The surface this binder covers is mostly helical and comes in two main parts. One offers histidine, tryptophan and tyrosine rings beside some accessible backbone, while the other has a greasy patch of phenylalanine, methionine and valine bordered by charges. It belongs to a DUF2019 domain-containing protein from Eubacteriales.

Target sequence: MKDISKIIEDYRNSAVNHWKASCEGDHKTANKYYSRLTKIYKLFLGNREILESVLPQLINDNDYAVQTWASAHSLGLGFMKDEAESRLLFISNLPANEAPSFEAKMTLKVWKDKGTLTF

The starting design, a 93-residue minibinder: MSESDYSKFTKEELIIVANTLINIIDYLPYGPFDKEYLQEEAIKLLDYLKKQGIEVEIIESKPINFSNMTEEELENLDKVGEVLEKATEKLKQ

Co-folded model of the target and the binder:
């Protein structure tokens, strides 16, 4: 059974490596880490205690890729929506070579247009 | 499918956005938003341009590498974001 700190570490590693692979055009590797992030998302769907113990610190992580993924997952879960929207908006205005600003911008656009995010 | 108003953009700008969107869709990995959204937006834009008598010539290009983008590629990506945001913003008025 994974503890909370291992879930946080796995999430952070997966988000960071997803962005690194995306930047290099390495779709196979990026999609591998997408699948790992989706597994953790399903864990949040099934366990609110884990969700509440993990997502708040990930939204406030130092890494912009982690912040983007955690904010997207939070919106999809209906959790800390105002904070997640604000975080995505901030990241969306950063230079595209410093942060996943295009992904953040599109995530926020989809959320506002559709009212849902799917993973 | 939501409505979009492209009337404030030049035909040249919209052709650049259409080509950039199609290119992104081909090469963007799965991410924190559903890529199908971009496909829907590209279809709407291509339909609009077709109604204006414009056939968009799709030029096959290199995979998108965010860590090694040219200045032109960055500008085109920024234009995509601008057009998608502002095309729906006008409809709220």
């Amino acid at each position: 059974m994974k503890d909370i700190s291992k879930i946080i570490e796995d999430y952070r590693n997966s988000a960071v490596n997803h962005w690194k692979a995306s930047c290099e055009g390495d779709h196979k590797t990026a999609n591998k880490y997408y699948s790992r992030l989706t597994k953790i998302y399903k864990l949040f769907l099934g366990n609110r205690e884990i969700l509440e113990s993990v997502l708040p610190q990930l939204i406030n992580d130092n890494d912009y890729a982690v912040q983007t993924w955690a904010s997207a997952h939070s919106l999809g879960l209906g959790f800390m929506k105002d904070e997640a929207e604000s975080r995505l908006l901030f990241i969306s205005n950063l230079p595209a070579n410093e942060a996943p600003s295009f992904e953040a911008k599109m995530t926020l656009k989809v959320w506002k247009d559709k009212g849902t995010l799917t993973f | 499918m939501s409505e979009s108003d492209y009337s404030k953009f030049t035909k040249e700008e919209l052709i650049i956005v259409a080509n950039t969107l199609i290119n992104i869709i081909d090469y963007l990995p799965y991410g924190p938003f559903d890529k199908e959204y971009l496909q829907e937006e590209a279809i709407k834009l291509l339909d609009y341009l077709k109604k204006q008598g414009i056939e968009v010539e799709i030029i096959e290009s290199k995979p998108i590498n965010f860590s090694n983008m040219t200045e032109e590629e960055l500008e085109n990506l920024d234009k995509v974001g601008e057009v998608l945001e502002k095309a729906t913003e006008k409809l709220k008025q």

The binder's three helices meet the target between Phe102 and Lys114. The loop after its first helix reaches across both parts of the surface, and a later loop pairs with the backbone of target Cys23. All structures and binding effects here are computed, not measured. Each round makes one or more replacements in the best design so far.

Round 1 changes binder Ile24 to Leu, Tyr27 to Ser and Val80 to Arg. Ile24 in the first helix and Val80 in the third both rest on target Phe102, while Tyr27 lies against target His27. Predicted binding is about the same, so the starting design stays. Leu24 touches target Met106 as well as Phe102, Ser27 keeps only a backbone hydrogen bond to His27, and Arg80 finds no steady partner. Gains and losses may cancel.

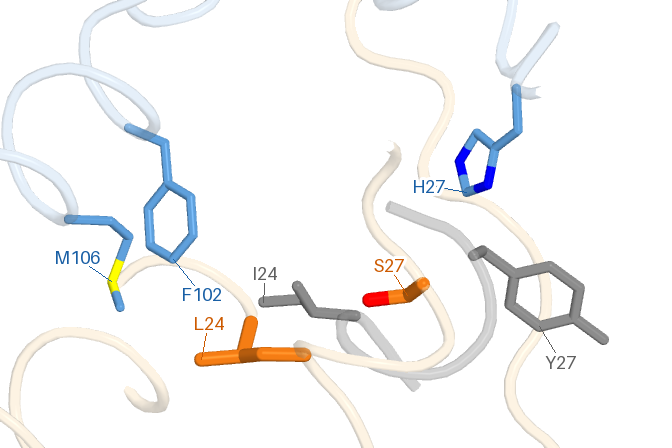
Ile24 to Leu and Tyr27 to Ser, with old side chains gray, new ones orange, and target His27, Phe102 and Met106 blue. Only one of the repeated predictions is pictured each time, with dashes for its possible hydrogen bonds; the text goes by what most predictions agree on, which may be fewer bonds.

Round 2 tries Tyr30 to Asp in the loop after the first helix. The tyrosine leans on target Asn31 and Tyr34, with backbone hydrogen bonds to His18 and Asn31. This version is predicted to bind better and becomes the best design so far. Asp30 keeps the His18 bond and the Tyr34 contact but adds nothing, so contacts do not explain the gain. Perhaps a short polar side chain suits the loop's shape or exposure.

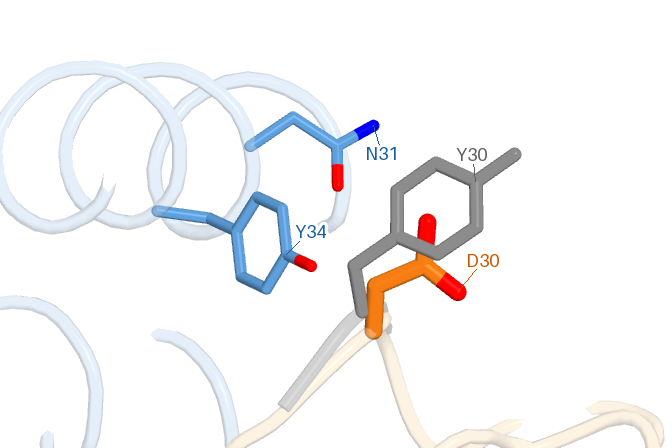
Tyr30 to Asp beside target Asn31 and Tyr34.

Round 3 combines Pro32 to Tyr, Tyr37 to Thr and Val80 to Ile. The loop proline sits against target Trp69 and Glu103, and Val80 against Phe102. Tyr37, in the second helix, touches target Val110 and hydrogen-bonds to Lys109 and Asp113. The trio is predicted to bind far worse. Tyr32 reaches more of the target and Ile80 stays on Phe102, but Thr37 trades the tyrosine's hydrogen bonds for one to target Lys114. Losing those bonds or the proline's rigidity could be responsible.

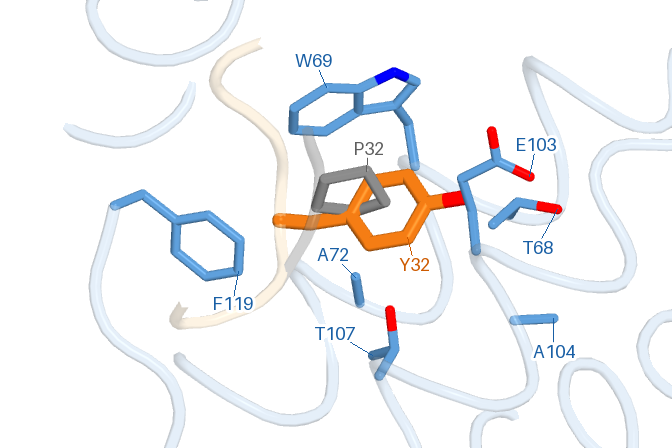
Pro32 to Tyr among target Thr68, Trp69, Ala72, Glu103 and Thr107.

In round 4, the replacements are Ile24 to Phe, Leu28 to Phe and Phe33 to Tyr. Ile24 contacts target Phe102. In the loop, Leu28 grazes target His27 and Glu103, and Phe33 nestles among Glu103, Met106, Thr107 and Val110. Modelled binding is much worse. Phe24 still meets Phe102 and Phe28 reaches target Ser22 and Glu103, but Tyr33 loses Thr107 and Val110. Its hydroxyl may fit poorly on this partly greasy patch, though either new ring could also be at fault.

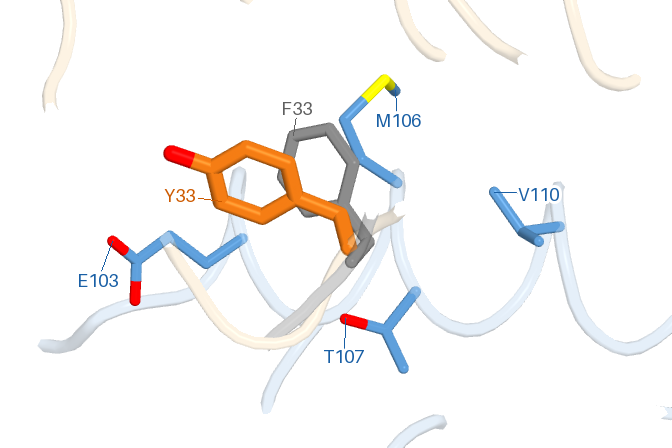
Phe33 to Tyr against target Glu103, Met106, Thr107 and Val110.

Round 5 changes only Pro32 to Lys, at the spot facing target Trp69 and Glu103. The result is predicted to bind far worse, even though the lysine forms a salt bridge with Glu103 and touches target Thr68, Trp69 and Ala72. Next door, binder Phe33 loses contact with Glu103. Proline restricts the backbone, and the loop shape it supports probably matters more than an added charge pair.

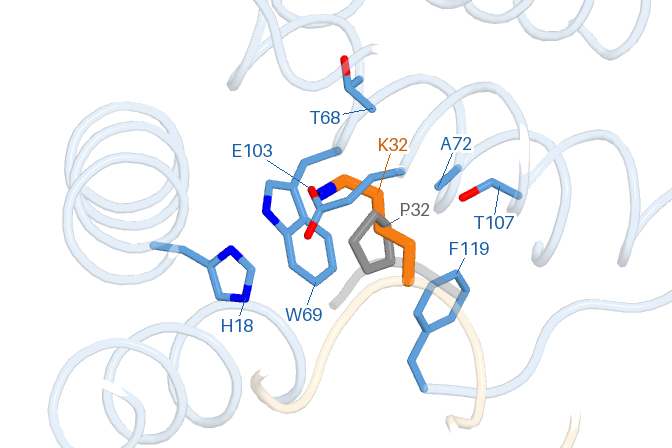
Pro32 to Lys near target Thr68, Trp69, Ala72 and Glu103.

Round 6 moves to the later loop with Asn65 to Ala. In the best design so far, the asparagine only brushes target Cys23. The prediction hardly moves, and the replacement is set aside. Ala65 settles against target Glu24, and binder Asp30 and Pro32 gain backbone hydrogen bonds to target Asn31 and Thr107, apparently to little net effect.

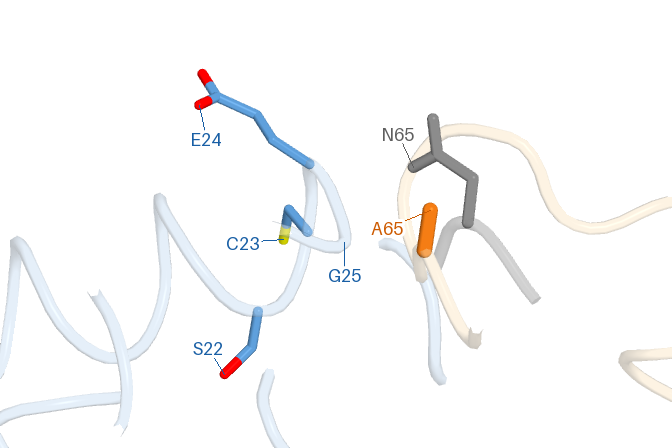
Asn65 to Ala beside target Ser22, Cys23, Glu24 and Gly25.

Round 7 brings Asp30 to Gly together with Leu74 to Lys and Glu75 to Lys in the third helix. Asp30 touches target Tyr34, Leu74 touches target Asn97, and Glu75 has no lasting partner. This design is predicted to bind much worse. Gly30 retains the backbone bond to target His18 but loses Tyr34, and neither lysine engages the target. A floppier loop and the lost leucine contact are both plausible causes.

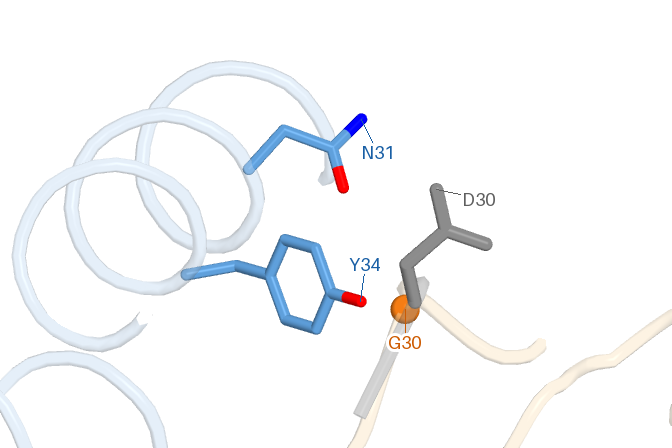
Asp30 to Gly next to target Asn31 and Tyr34.

Round 8 reverses a charge in the second helix, Glu36 to Lys, where the glutamate makes no steady target contact. Expected binding is essentially unchanged, and Glu36 stays. The lysine is just as detached, which probably explains the indifference.

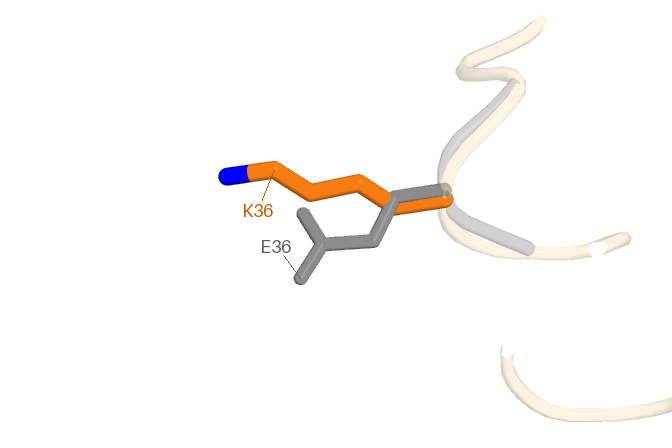
Glu36 to Lys, with no target residue close enough to show.

Round 9 makes three replacements: Glu3 to Lys, Lys8 to Glu and Asn65 to Ala. The first two lie off the interface near the binder's amino terminus, and Asn65 skims target Cys23. The combination is predicted to bind better, so all three join Asp30 in the best design so far. Ala65 meets target Glu24, and the backbone bonds to target Asn31 and Thr107 appear. Ala65 alone did that without benefit, which suggests the terminal charges contribute, by themselves or with it, in a way the contacts do not reveal.

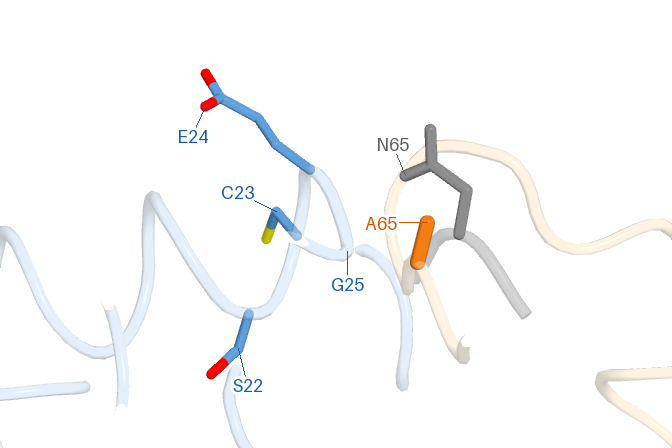
Asn65 to Ala along the target stretch from Ser22 to Gly25.

Round 10 tests Pro29 to Leu, where the binder's loop presses on target His27 and Ala30. Predicted binding gets far worse. The larger leucine holds no steady contact, binder Asp30 loses its bond to target Asn31, and binder Phe33 slips off Val110. This proline likely both fits the surface and positions its neighbours.

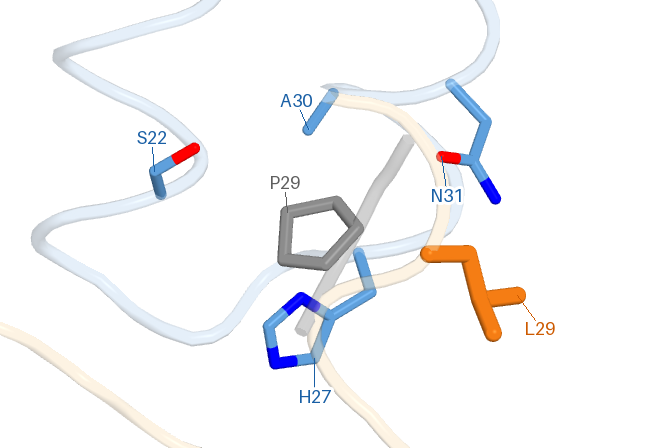
Pro29 to Leu near target Ser22, His27, Ala30 and Asn31.

Round 11 changes Leu46 to Asp, at a second-helix position with no regular target contact. The variant is predicted to bind worse. Asp46 has no partner either, yet binder Ile24 and Phe33 lose target Phe102 and Val110, and Tyr37 loses its bond to target Lys109. Aspartate is charged and a poor helix former, so it may unsettle the fold behind the interface.

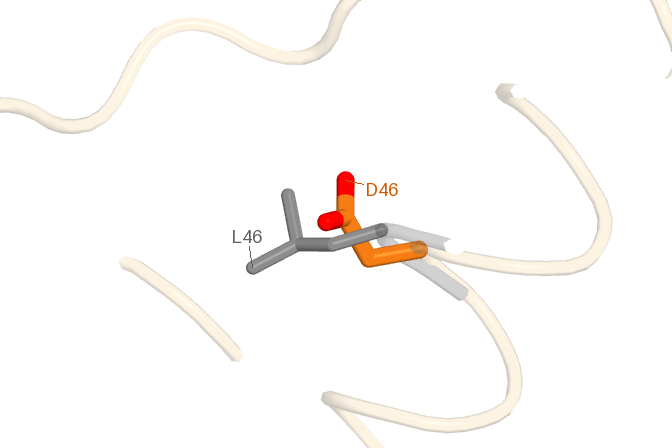
Leu46 to Asp, with no target residue within drawing range.

Round 12 takes Leu74 to Tyr, where the third helix touches target Asn97. Binding comes out worse in the prediction. The ring reaches target Ala96 as well as Asn97, but binder Phe66 loses a backbone hydrogen bond with target Ser22. The extra bulk may nudge that loop out of position.

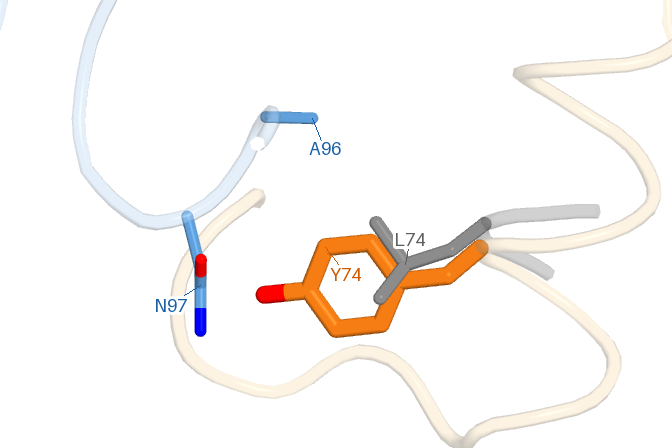
Leu74 to Tyr beside target Ala96 and Asn97.

Round 13 tries Glu75 to Lys alone, replacing a side chain that has no firm target contact. It is predicted to bind about as well and is not kept. The lysine also stays clear of the target, which suggests that the drop in round 7 came from binder position 30, position 74 or both.

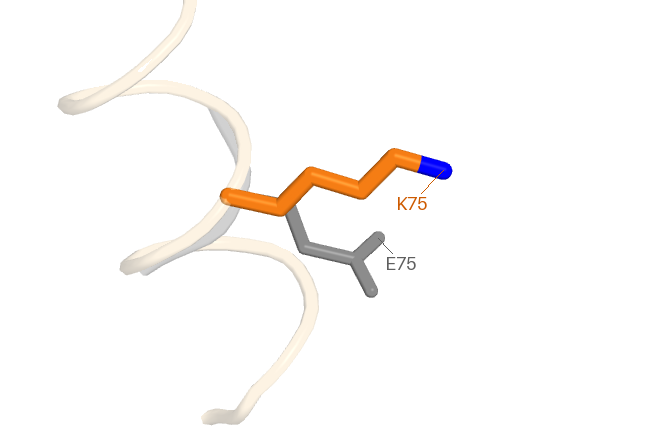
Glu75 to Lys, with no target residue near enough to appear.

Round 14 changes Ile24 to Tyr, opposite target Phe102, which the isoleucine touches. The design is predicted to bind far worse. Although aromatic rings often stack, Tyr24 makes no lasting target contact, and the backbone bond between binder Phe66 and target Ser22 disappears. The site probably cannot accommodate a large ring, which would also fit the result with Phe24 in round 4.

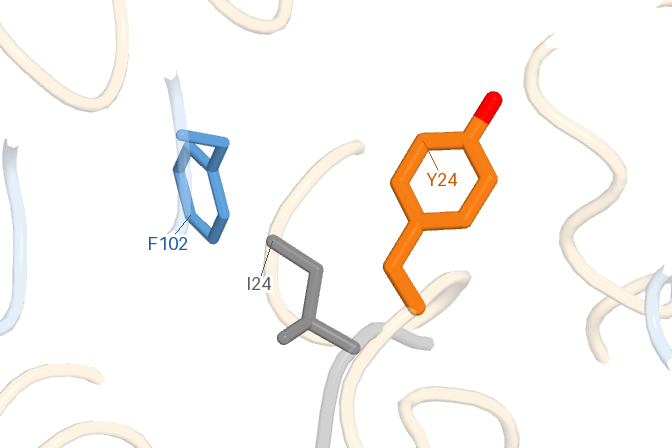
Ile24 to Tyr opposite target Phe102.

Round 15 groups Thr10 to Ser, Phe66 to Tyr and Gly81 to Pro. Thr10 is in a loop off the interface. Phe66 lies on target Trp19 and pairs with the backbone of Ser22 and Cys23, while Gly81 in the third helix grazes target Lys105 and Met106. Predicted binding stays level, and none is carried forward. Ser10 remains uninvolved, Tyr66 adds a hydrogen bond to target Glu103, and Pro81 fits against target Phe102, Lys105 and Met106. These gains may be offset as binder Phe33 loses target Thr107 and Val110, and Tyr37 its bond to Lys109.

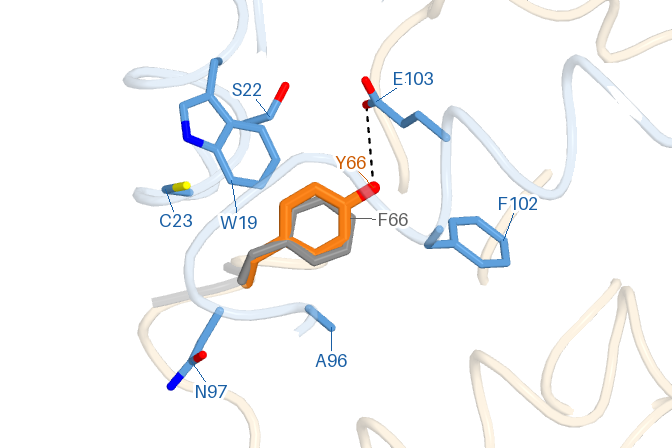
Phe66 to Tyr among target Trp19, Ser22, Cys23 and Glu103.

Round 16 repeats Phe66 to Tyr and Gly81 to Pro, from the same starting contacts, alongside Ile43 to Thr at a second-helix position that does not engage the target. Again the prediction shows little difference, and the best design so far stands. Thr43 finds no partner, while Tyr66 and Pro81 make the same gains, with the same losses at binder Phe33 and Tyr37. The trade therefore seems to come from the shared pair.

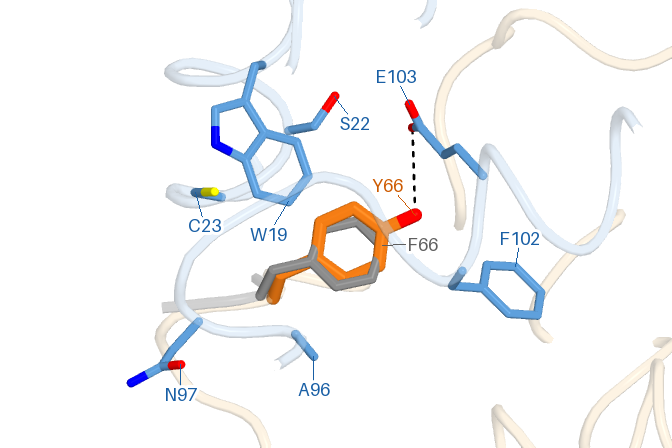
Phe66 to Tyr, with target Trp19, Ser22, Cys23, Phe102 and Glu103 around it.

Round 17 shortens Ile24 to Val, removing a carbon from the side chain resting on target Phe102. The variant is predicted to bind about equally well, so isoleucine remains. Valine still reaches Phe102, suggesting that a modest branched side chain is enough.

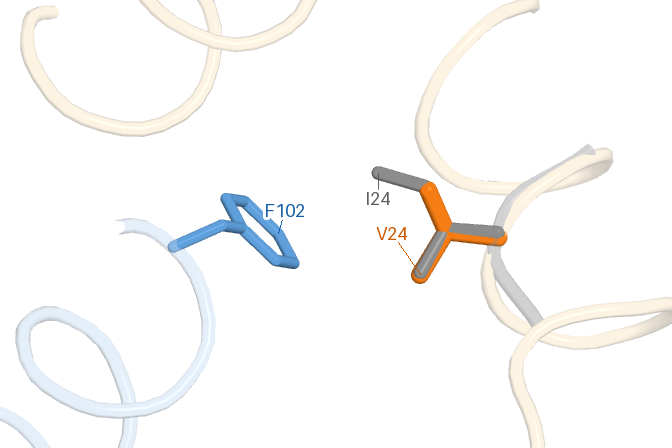
Ile24 to Val beside target Phe102.

The best design overall comes from round 9 and is predicted to bind better than the start. It carries Glu3 to Lys, Lys8 to Glu, Tyr30 to Asp and Asn65 to Ala.

Final sequence: MSKSDYSEFTKEELIIVANTLINIIDYLPDGPFDKEYLQEEAIKLLDYLKKQGIEVEIIESKPIAFSNMTEEELENLDKVGEVLEKATEKLKQ

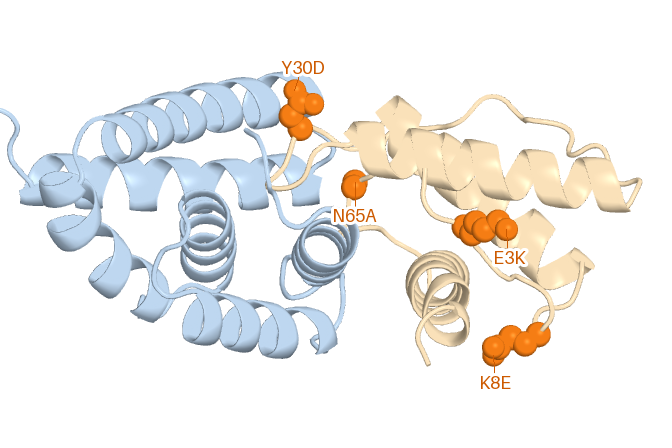
The whole final complex, with the target pale blue, the binder pale orange and side chains that differ from the start as orange spheres.

Against this target, the predictions favor a firmly shaped binder loop: Pro29 on target His27 and Ala30, Pro32 on Trp69 and Glu103, and aspartate rather than tyrosine at position 30. They favor a compact aliphatic residue at binder position 24 against target Phe102, and leucine over tyrosine at 74. The best design also keeps Phe33's plain ring on target Met106 and Val110, Tyr37's hydrogen bonds to target Lys109 and Asp113, and the backbone pairing of Phe66 and Ser67 with target Cys23, though none of these was tested alone.

The predictions argue against replacing either loop proline, putting a large ring at binder position 24, or giving up Leu46 for aspartate. Extra contacts are a poor guide by themselves, since a new salt bridge at binder position 32 and a wider footprint at 74 both come with worse predicted binding.